# Designing an antibody against a bacterial MmcQ/YjbR family protein

The target is a bacterial DNA-binding protein of the MmcQ/YjbR family, possibly one domain of a larger chain. The binding site spans several helices and their neighbouring loops, mixing charged side chains with leucines.

Target sequence: MPTNNFPFDLVRKLAMTLPNVVEGTVHGAPSWKLNGKLLACQAVHKSAEPNSLLVKMSPADRKQLLSAEPDTYYVTEHYANASVILVRLDQINSKALKSLLKTSWLFLSEE

Starting antibody Fv: VH: QVQLVQSGGGLVKPGGSLRLSCAASGFISIFATMSWIRQAPGKGLEWVSDIEGPDGTAEYADFVKGRLTISRDNVKNSMYLHMNSLRVEDTAVYYCARQRARRHVWGQGTLVTVSA VL: EIVMTQSPGTLSLSPGETATLSCRASQMLYGYGLAWYQQRRGQAPRLLIYGASNRATDTPDRFRGSGSGTDFILTISRLEPEDFAVYYCQYNDVDDYTFGQGTKLEIK

Here is the predicted structure of the unmutated complex.
Amino acid sequence: MPTNNFPFDLVRKLAMTLPNVVEGTVHGAPSWKLNGKLLACQAVHKSAEPNSLLVKMSPADRKQLLSAEPDTYYVTEHYANASVILVRLDQINSKALKSLLKTSWLFLSEE
Amino acid sequence: QVQLVQSGGGLVKPGGSLRLSCAASGFISIFATMSWIRQAPGKGLEWVSDIEGPDGTAEYADFVKGRLTISRDNVKNSMYLHMNSLRVEDTAVYYCARQRARRHVWGQGTLVTVSA
Amino acid sequence: EIVMTQSPGTLSLSPGETATLSCRASQMLYGYGLAWYQQRRGQAPRLLIYGASNRATDTPDRFRGSGSGTDFILTISRLEPEDFAVYYCQYNDVDDYTFGQGTKLEIK
Repeated sequence: MPTNNFPFDLVRKLAMTLPNVVEGTVHGAPSWKLNGKLLACQAVHKSAEPNSLLVKMSPADRKQLLSAEPDTYYVTEHYANASVILVRLDQINSKALKSLLKTSWLFLSEE
Repeated sequence: QVQLVQSGGGLVKPGGSLRLSCAASGFISIFATMSWIRQAPGKGLEWVSDIEGPDGTAEYADFVKGRLTISRDNVKNSMYLHMNSLRVEDTAVYYCARQRARRHVWGQGTLVTVSA
Repeated sequence: EIVMTQSPGTLSLSPGETATLSCRASQMLYGYGLAWYQQRRGQAPRLLIYGASNRATDTPDRFRGSGSGTDFILTISRLEPEDFAVYYCQYNDVDDYTFGQGTKLEIK
């Protein structure tokens, strides 16, 4: 059944298709983890824009995404030295989000 | 601007095979899903298949499972649709498409005609 | 299996008018998967709207998507000659990739 928290319902649906992903909360907001490691979560830090998803991502893949699609993907100074990327959920379609989450899953699976 | 250039169509008899090609003029990100969509003459659009970049996972419409195979070559920035056991009802223009966050790019279409 | 039904089949209007195109789903849908495409005669389709109401890159602001649940609408204000084309809705989700049958927007 559809809910009012529309963008994160899609994230939940896609994340829960990935093997061994568990839904939880971080700072009161939805999160998804693989074997205890954060894969993605609603971005609630003050540096993040509203309606943003934080996704675990290699520095190389982050660089590519920031260069190719700066309207959708960003990083703040707070997150600059972490292996993560921020996603504007109102600027991404479902297929792109699926690929992003799959890539994050693969990254975490390789450690 | 990336462009998708298609080739490989034509006329084939029922039971025959074709390989459709879709070549990008530039880099195709592993974050882009590549798709095949077809359109029978005078009819609407019909999804055929998708292939993901990260691990090459493919999905197929039920009406083509077992007969068509999608593949992608990220080094050559190309995608293929391998078509086997073709039927008259497979006659259509086949479009390839690249799907990014806010933008789709489509090839020009390739006609496949299956006729005895 | 989801069925997408578009209405009307053909819509005849003049430039400058406003077109309202309907897409009805056989079950309730999440809006994130609802897209609209334009196909001019002899050309490949073009993405106009994704996520029910988000304009794709380069979509003019006279194109507006709306609706939720089972009922989705594409509104095209102040029709231009190049807008007379066929329009398709599509539900695109992990499990579902279904196009509507199309609405032909033709010049009166």

Residues are numbered sequentially along each chain, not by an antibody numbering scheme. Each design is compared with the template, the best design so far. All structures and outcomes here are computed predictions, plausible but untested by experiment.

## 1. What does heavy-chain Phe27Tyr do?

Phe27, in CDR-H1, rests against the target's Gln64. With tyrosine, predicted binding is about the same, so the template stays. The new ring only grazes Gln64, and its hydroxyl finds no evident partner.

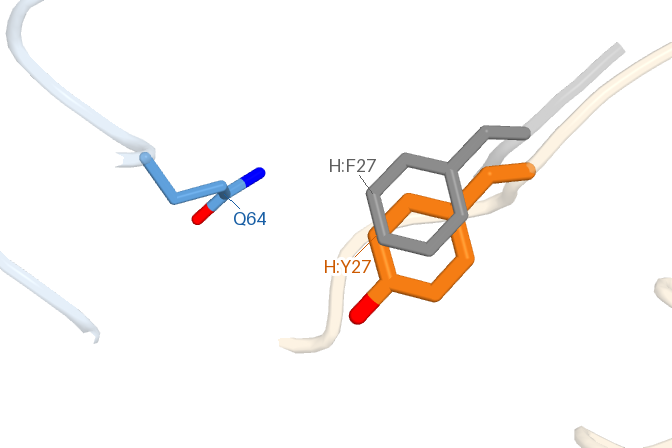
Heavy-chain Phe27Tyr beside target Gln64, with the old side chain gray, the new one orange and target residues blue. Each close-up shows one of several predicted models, with close polar atoms joined by dashes; only those that persist from model to model count as bonds in the text.

## 2. How does heavy-chain Arg100Leu + Ala101Asn fare?

In CDR-H3, Arg100 forms a salt bridge with the target's Glu69, while Ala101 lies against Thr72 and Ile92 and makes backbone hydrogen bonds to Glu69 and Asn93. This design is a better predicted binder and becomes the template.

Leu100 hardly reaches the target. Asn101, however, hydrogen-bonds to Glu69, Thr72 and the backbone of Gln91 and Asn93. An amide can both donate and accept hydrogen bonds, which plausibly suits these loops, though neither edit is tested alone.

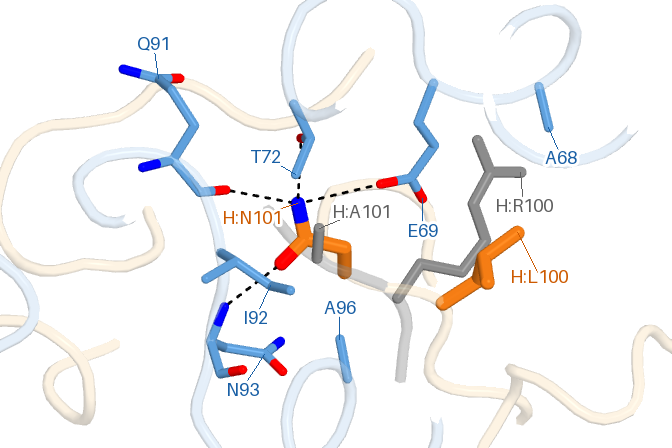
Heavy-chain Arg100Leu + Ala101Asn with target Glu69, Thr72, Gln91, Ile92 and Asn93.

## 3. What follows from heavy-chain Ser29Ile + light-chain Asn54Asp?

Ser29 hydrogen-bonds to the target's Gln64, and Asn54, in CDR-L2, to the backbone of Asp90. The result is expected to be a much weaker binder, and both edits are dropped. No reliable pose emerges. Isoleucine might crowd its surroundings, or aspartate might repel Asp90, but the effects cannot be separated.

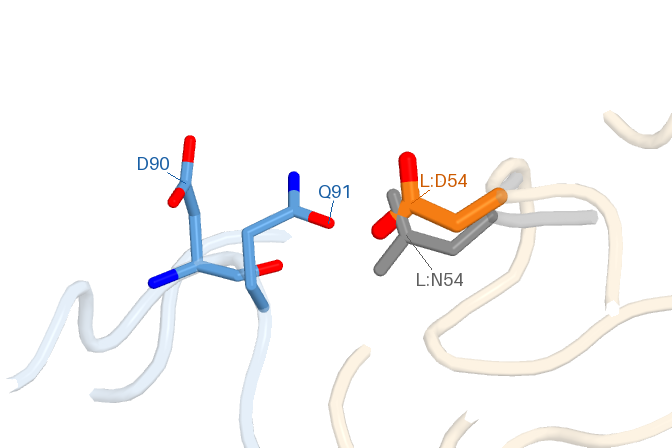
Light-chain Asn54Asp, overlaid on the template's pose, near target Asp90 and Gln91.

## 4. What about heavy-chain Phe31Tyr + Gln99Trp?

Phe31 nestles among the target's Asp61, Leu65, Leu100 and Thr103, whereas Gln99 just brushes Lys95. Together the edits give a far poorer predicted binder, so the template stays. The model cannot place the antibody with confidence. Both side chains grow, so crowding is possible at either position.

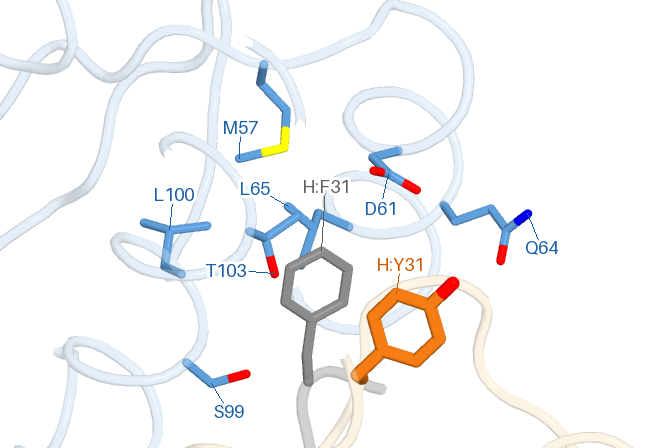
Heavy-chain Phe31Tyr among target Asp61, Leu65, Leu100 and Thr103.

## 5. What does heavy-chain Asp55Ser change?

Asp55, in CDR-H2, forms a salt bridge with the target's Lys102. The serine version is expected to be a weaker binder and is set aside. It still touches Lys102 but cannot pair with its charge, and heavy-chain Glu52 loses its bridge to the target's Lys98. These losses probably matter in this template.

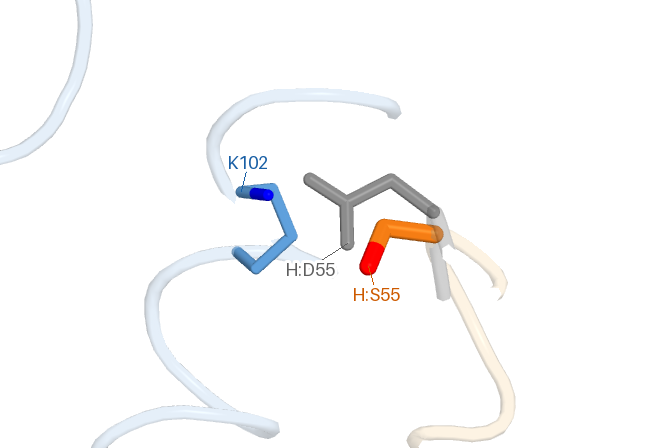
Heavy-chain Asp55Ser beside target Lys102.

## 6. How does light-chain Tyr97Phe compare?

Tyr97, in CDR-L3, lies along the target's Lys95. Predicted binding hardly moves, and tyrosine is retained. Phenylalanine keeps the same contact, suggesting that the hydroxyl is dispensable.

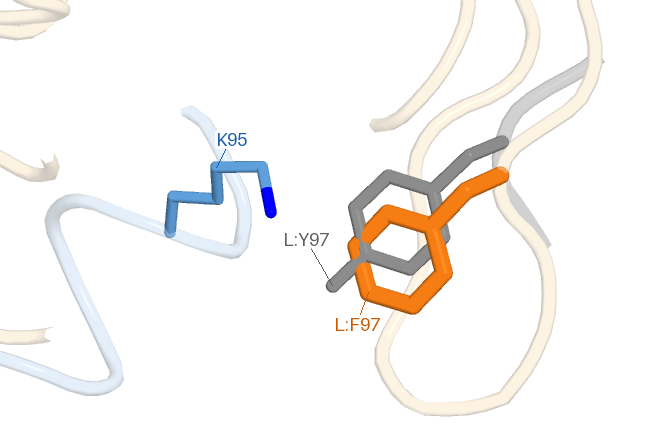
Light-chain Tyr97Phe beside target Lys95.

## 7. What comes of heavy-chain Ile30Arg?

Ile30 only skims the target's Ser99 and Thr103. Arginine makes a better predicted binder and joins the template. It leans on Thr103 and forms a salt bridge with Asp61, so its length and charge probably put an underused position to work.

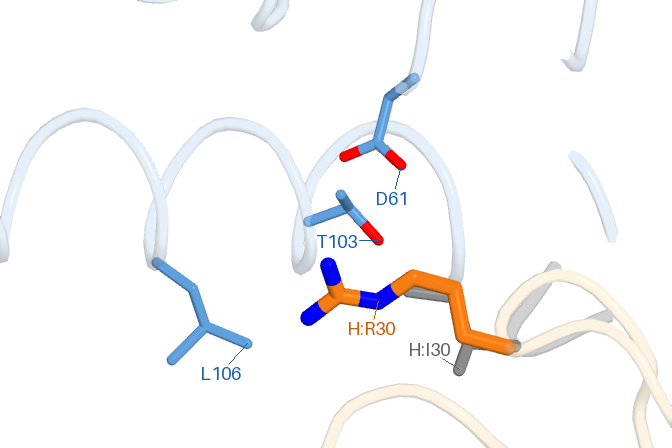
Heavy-chain Ile30Arg with target Asp61, Thr103 and Leu106.

## 8. What does light-chain Val94Glu do?

Val94, in CDR-L3, sits against the target's Lys13 and Leu14. The design is expected to bind about as well as the template, which keeps valine. Glutamate gains a salt bridge to Lys13 but gives up Leu14, perhaps an even trade here.

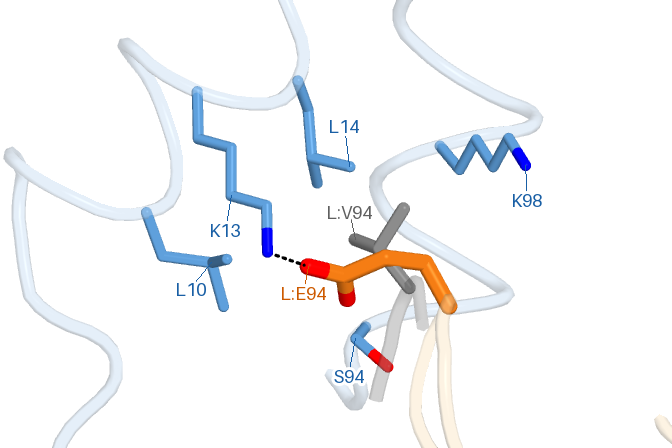
Light-chain Val94Glu near target Lys13 and Leu14.

## 9. How does heavy-chain Asp55Glu + light-chain Asp93Asn fare?

Asp55 pairs with the target's Lys102, while Asp93 lightly touches Leu10, Lys13 and Ser94. This pair yields a much poorer predicted binder and is discarded.

Glu55 contacts Lys102 and Leu106 without a salt bridge, so keeping a charge does not guarantee keeping its pairing. Asn93 remains marginal but removes a negative charge near Lys13. Either edit could contribute.

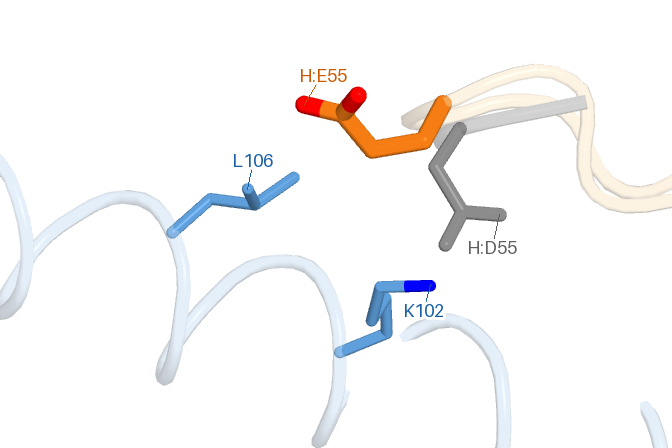
Heavy-chain Asp55Glu with target Lys102 and Leu106.

## 10. What happens with heavy-chain Phe31Val?

In this template, Phe31 contacts the target's Asp61, Gln64, Leu65, Leu100 and Thr103. With valine the antibody is expected to be a much weaker binder, so phenylalanine stays. Valine keeps Leu65 and Thr103 and picks up Ser99, but misses Asp61, Gln64 and Leu100. It probably underfills the space between these helices.

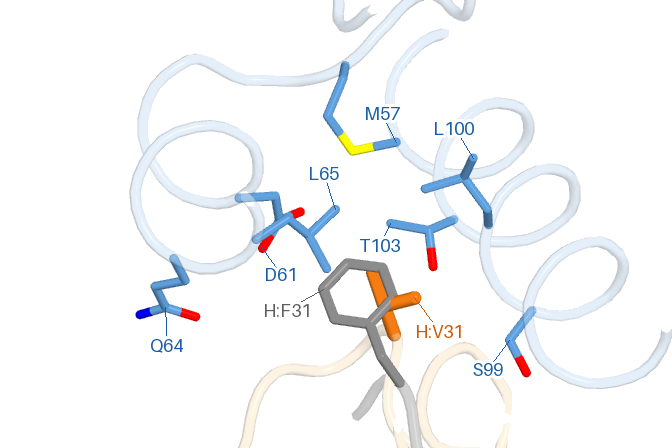
Heavy-chain Phe31Val among target Asp61, Gln64, Leu65, Ser99, Leu100 and Thr103.

## 11. What does heavy-chain Phe31Tyr do alone?

This edit adds a hydroxyl to the ring lying against the target's Leu65 and Leu100. It too produces a far poorer predicted binder and is not kept.

Tyrosine hydrogen-bonds to Asp61 but loses Gln64 and Leu100, and heavy-chain Ser29 and Asn101 each give up hydrogen bonding. The pocket seems to fit phenylalanine closely. This edit alone could account for the loss in design 4.

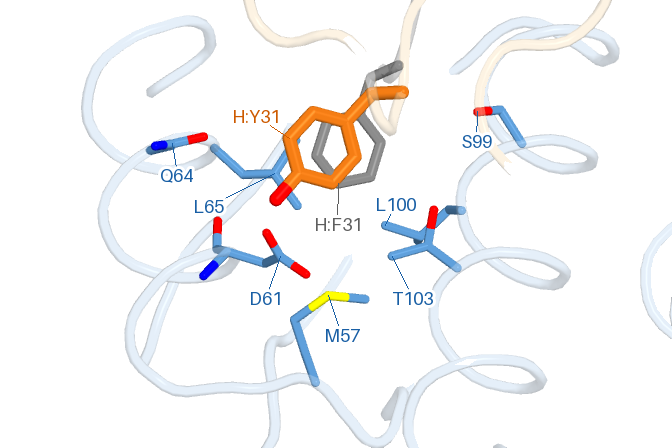
Heavy-chain Phe31Tyr with target Asp61, Gln64, Leu65, Leu100 and Thr103.

## 12. How does light-chain Tyr30Gln compare?

Tyr30, in CDR-L1, grazes the target's Thr3 and Asp9. The edit makes no clear difference to predicted binding, and the template stands. Glutamine settles against Phe6, apparently exchanging one minor contact for another.

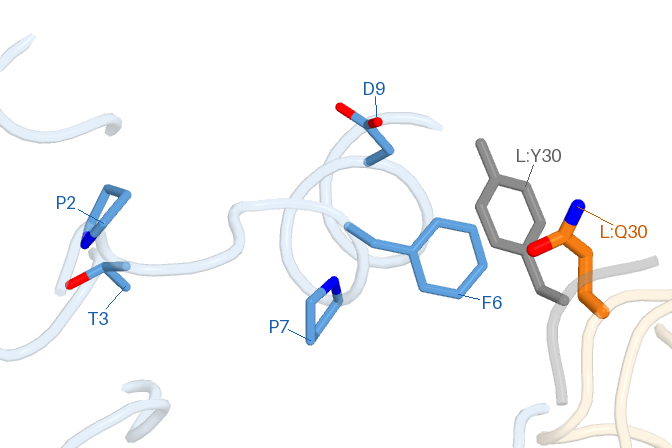
Light-chain Tyr30Gln near target Thr3, Phe6 and Asp9.

## 13. What follows from heavy-chain Glu52Phe?

Glu52, in CDR-H2, forms salt bridges with the target's Lys98 and Lys102. The phenylalanine design is expected to be a stronger binder and takes over as the template.

The ring lies against Lys95, Lys98 and Lys102. Lysines have long hydrocarbon stems, and covering them may be worth more than exposed salt bridges. Heavy-chain Asp50, Glu59 and Asp55 supply nearby charge partners.

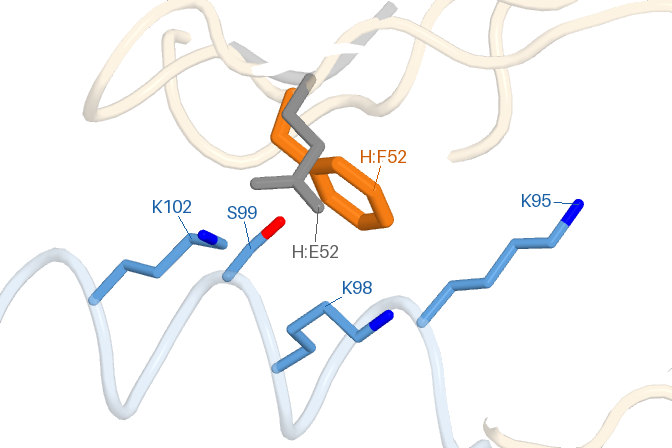
Heavy-chain Glu52Phe with target Lys95, Lys98, Ser99 and Lys102.

## 14. What about heavy-chain Asp55Asn + light-chain Tyr32Arg?

Asp55 bridges to the target's Lys102, and Tyr32, in CDR-L1, rests on Leu10. Predicted binding is essentially level, so neither edit is adopted.

Asn55 shifts to Leu106, while Arg32 meets Phe6 and hydrogen-bonds to the backbone of Asp90. Arginine may offset the lost bridge, or that bridge may matter less with heavy-chain Phe52 present.

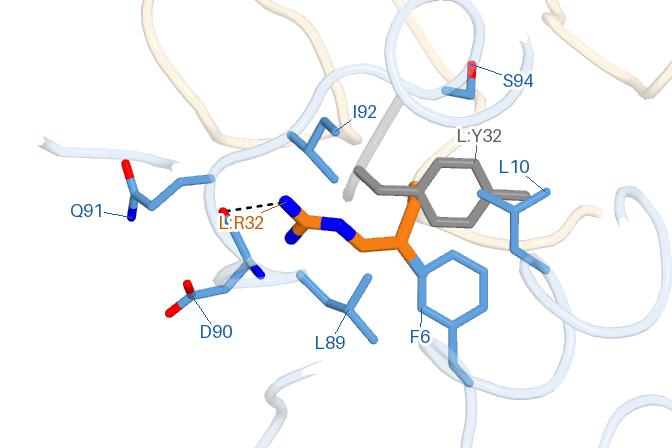
Light-chain Tyr32Arg near target Phe6, Leu10 and Asp90.

## 15. What does light-chain Val94Glu do in the current template?

Val94 still contacts the target's Lys13 and Leu14. This time glutamate gives a poorer predicted binder, and valine remains.

Glu94 again bridges to Lys13 and leaves Leu14, but now also stops packing against Lys13, and heavy-chain Thr57 loses its hydrogen bond to the target's Lys102. The comparison with design 8 suggests that this trade depends on the rest of the interface.

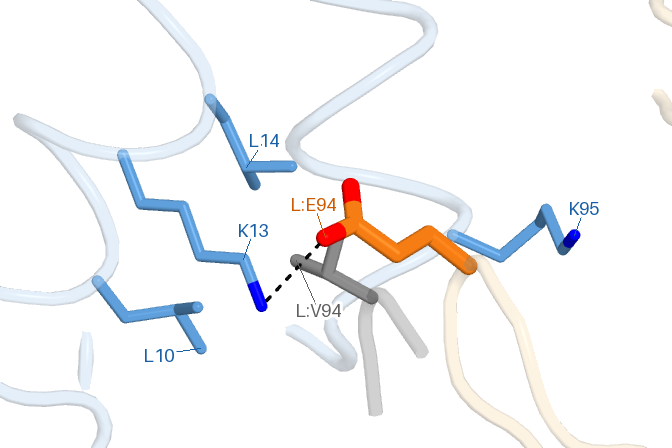
Light-chain Val94Glu near target Leu10, Lys13, Leu14 and Lys95.

## 16. What does light-chain Tyr32Thr change?

Tyr32 lies on the target's Leu10. The design is neither a better nor a poorer predicted binder, so the template stays. Threonine makes only glancing contacts, implying that the ring adds little.

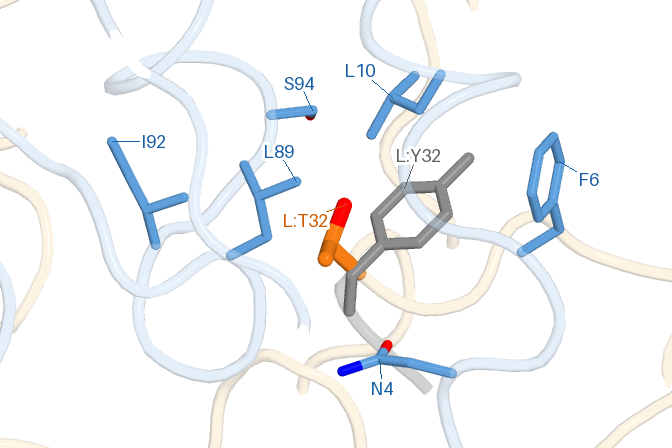
Light-chain Tyr32Thr near target Leu10, Leu89, Ile92 and Ser94.

## 17. How does light-chain Tyr30Leu fare?

Tyr30 now rests against the target's Asn5. Leucine is expected to bind much the same and is not carried forward. It merely brushes Phe6 and Lys13, again suggesting a tolerant position.

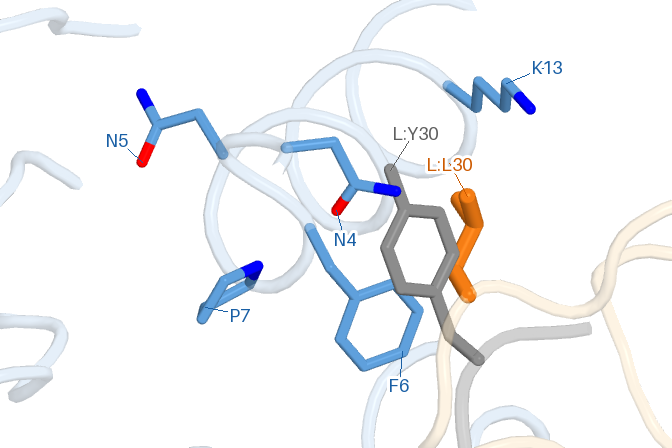
Light-chain Tyr30Leu near target Asn5, Phe6 and Lys13.

## 18. What comes of heavy-chain Ser29Gly?

Ser29 hydrogen-bonds to the target's Gln64. Predicted binding holds steady, and serine is retained. Glycine makes no lasting contact, so losing this hydrogen bond is unlikely by itself to explain design 3.

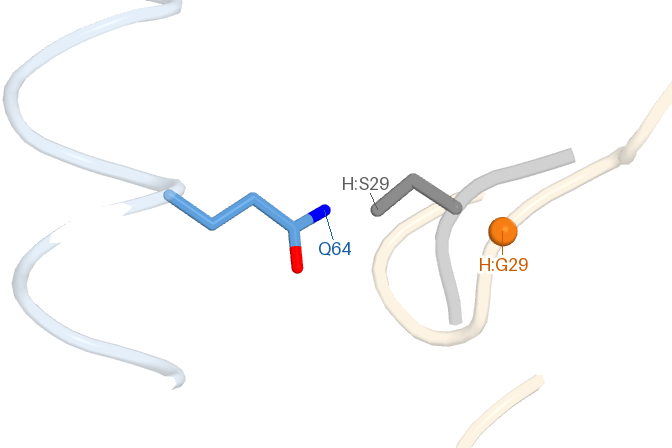
Heavy-chain Ser29Gly beside target Gln64.

## What this target wants from a binder

The best overall is design 13, carrying heavy-chain Ile30Arg + Glu52Phe + Arg100Leu + Ala101Asn. It is a far better predicted binder than the start, with a confidently modelled interface.

Final sequence: VH: QVQLVQSGGGLVKPGGSLRLSCAASGFISRFATMSWIRQAPGKGLEWVSDIFGPDGTAEYADFVKGRLTISRDNVKNSMYLHMNSLRVEDTAVYYCARQLNRRHVWGQGTLVTVSA VL: EIVMTQSPGTLSLSPGETATLSCRASQMLYGYGLAWYQQRRGQAPRLLIYGASNRATDTPDRFRGSGSGTDFILTISRLEPEDFAVYYCQYNDVDDYTFGQGTKLEIK

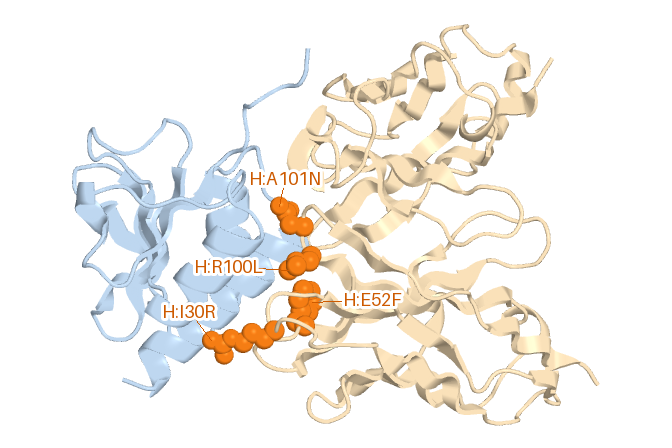
The final complex, with the target pale blue, the binder pale orange and side chains that differ from the start as orange spheres.

The predictions favor an interface carried mainly by the heavy chain. They call for phenylalanine at 31 against the target's Leu65 and Thr103, arginine at 30 reaching Asp61, and phenylalanine at 52 across Lys95, Lys98 and Lys102. Aspartate at 55 is the best-supported partner for Lys102. Leu100 and Asn101 are favored as a pair, with the asparagine hydrogen-bonding into the target's loops.

On the light chain, the predictions favor keeping valine at 94 against the target's Leu14. Light-chain positions 30 and 32 tolerate the single edits tried, as do the modest changes at light-chain 97 and heavy-chain 27.

They argue against shrinking heavy-chain Phe31 or adding a hydroxyl to it, and against serine at heavy-chain 55. Heavy-chain Ser29Ile + light-chain Asn54Asp and heavy-chain Asp55Glu + light-chain Asp93Asn are also disfavored as pairs. An extra salt bridge or hydrogen bond is not predicted to help when it costs close packing.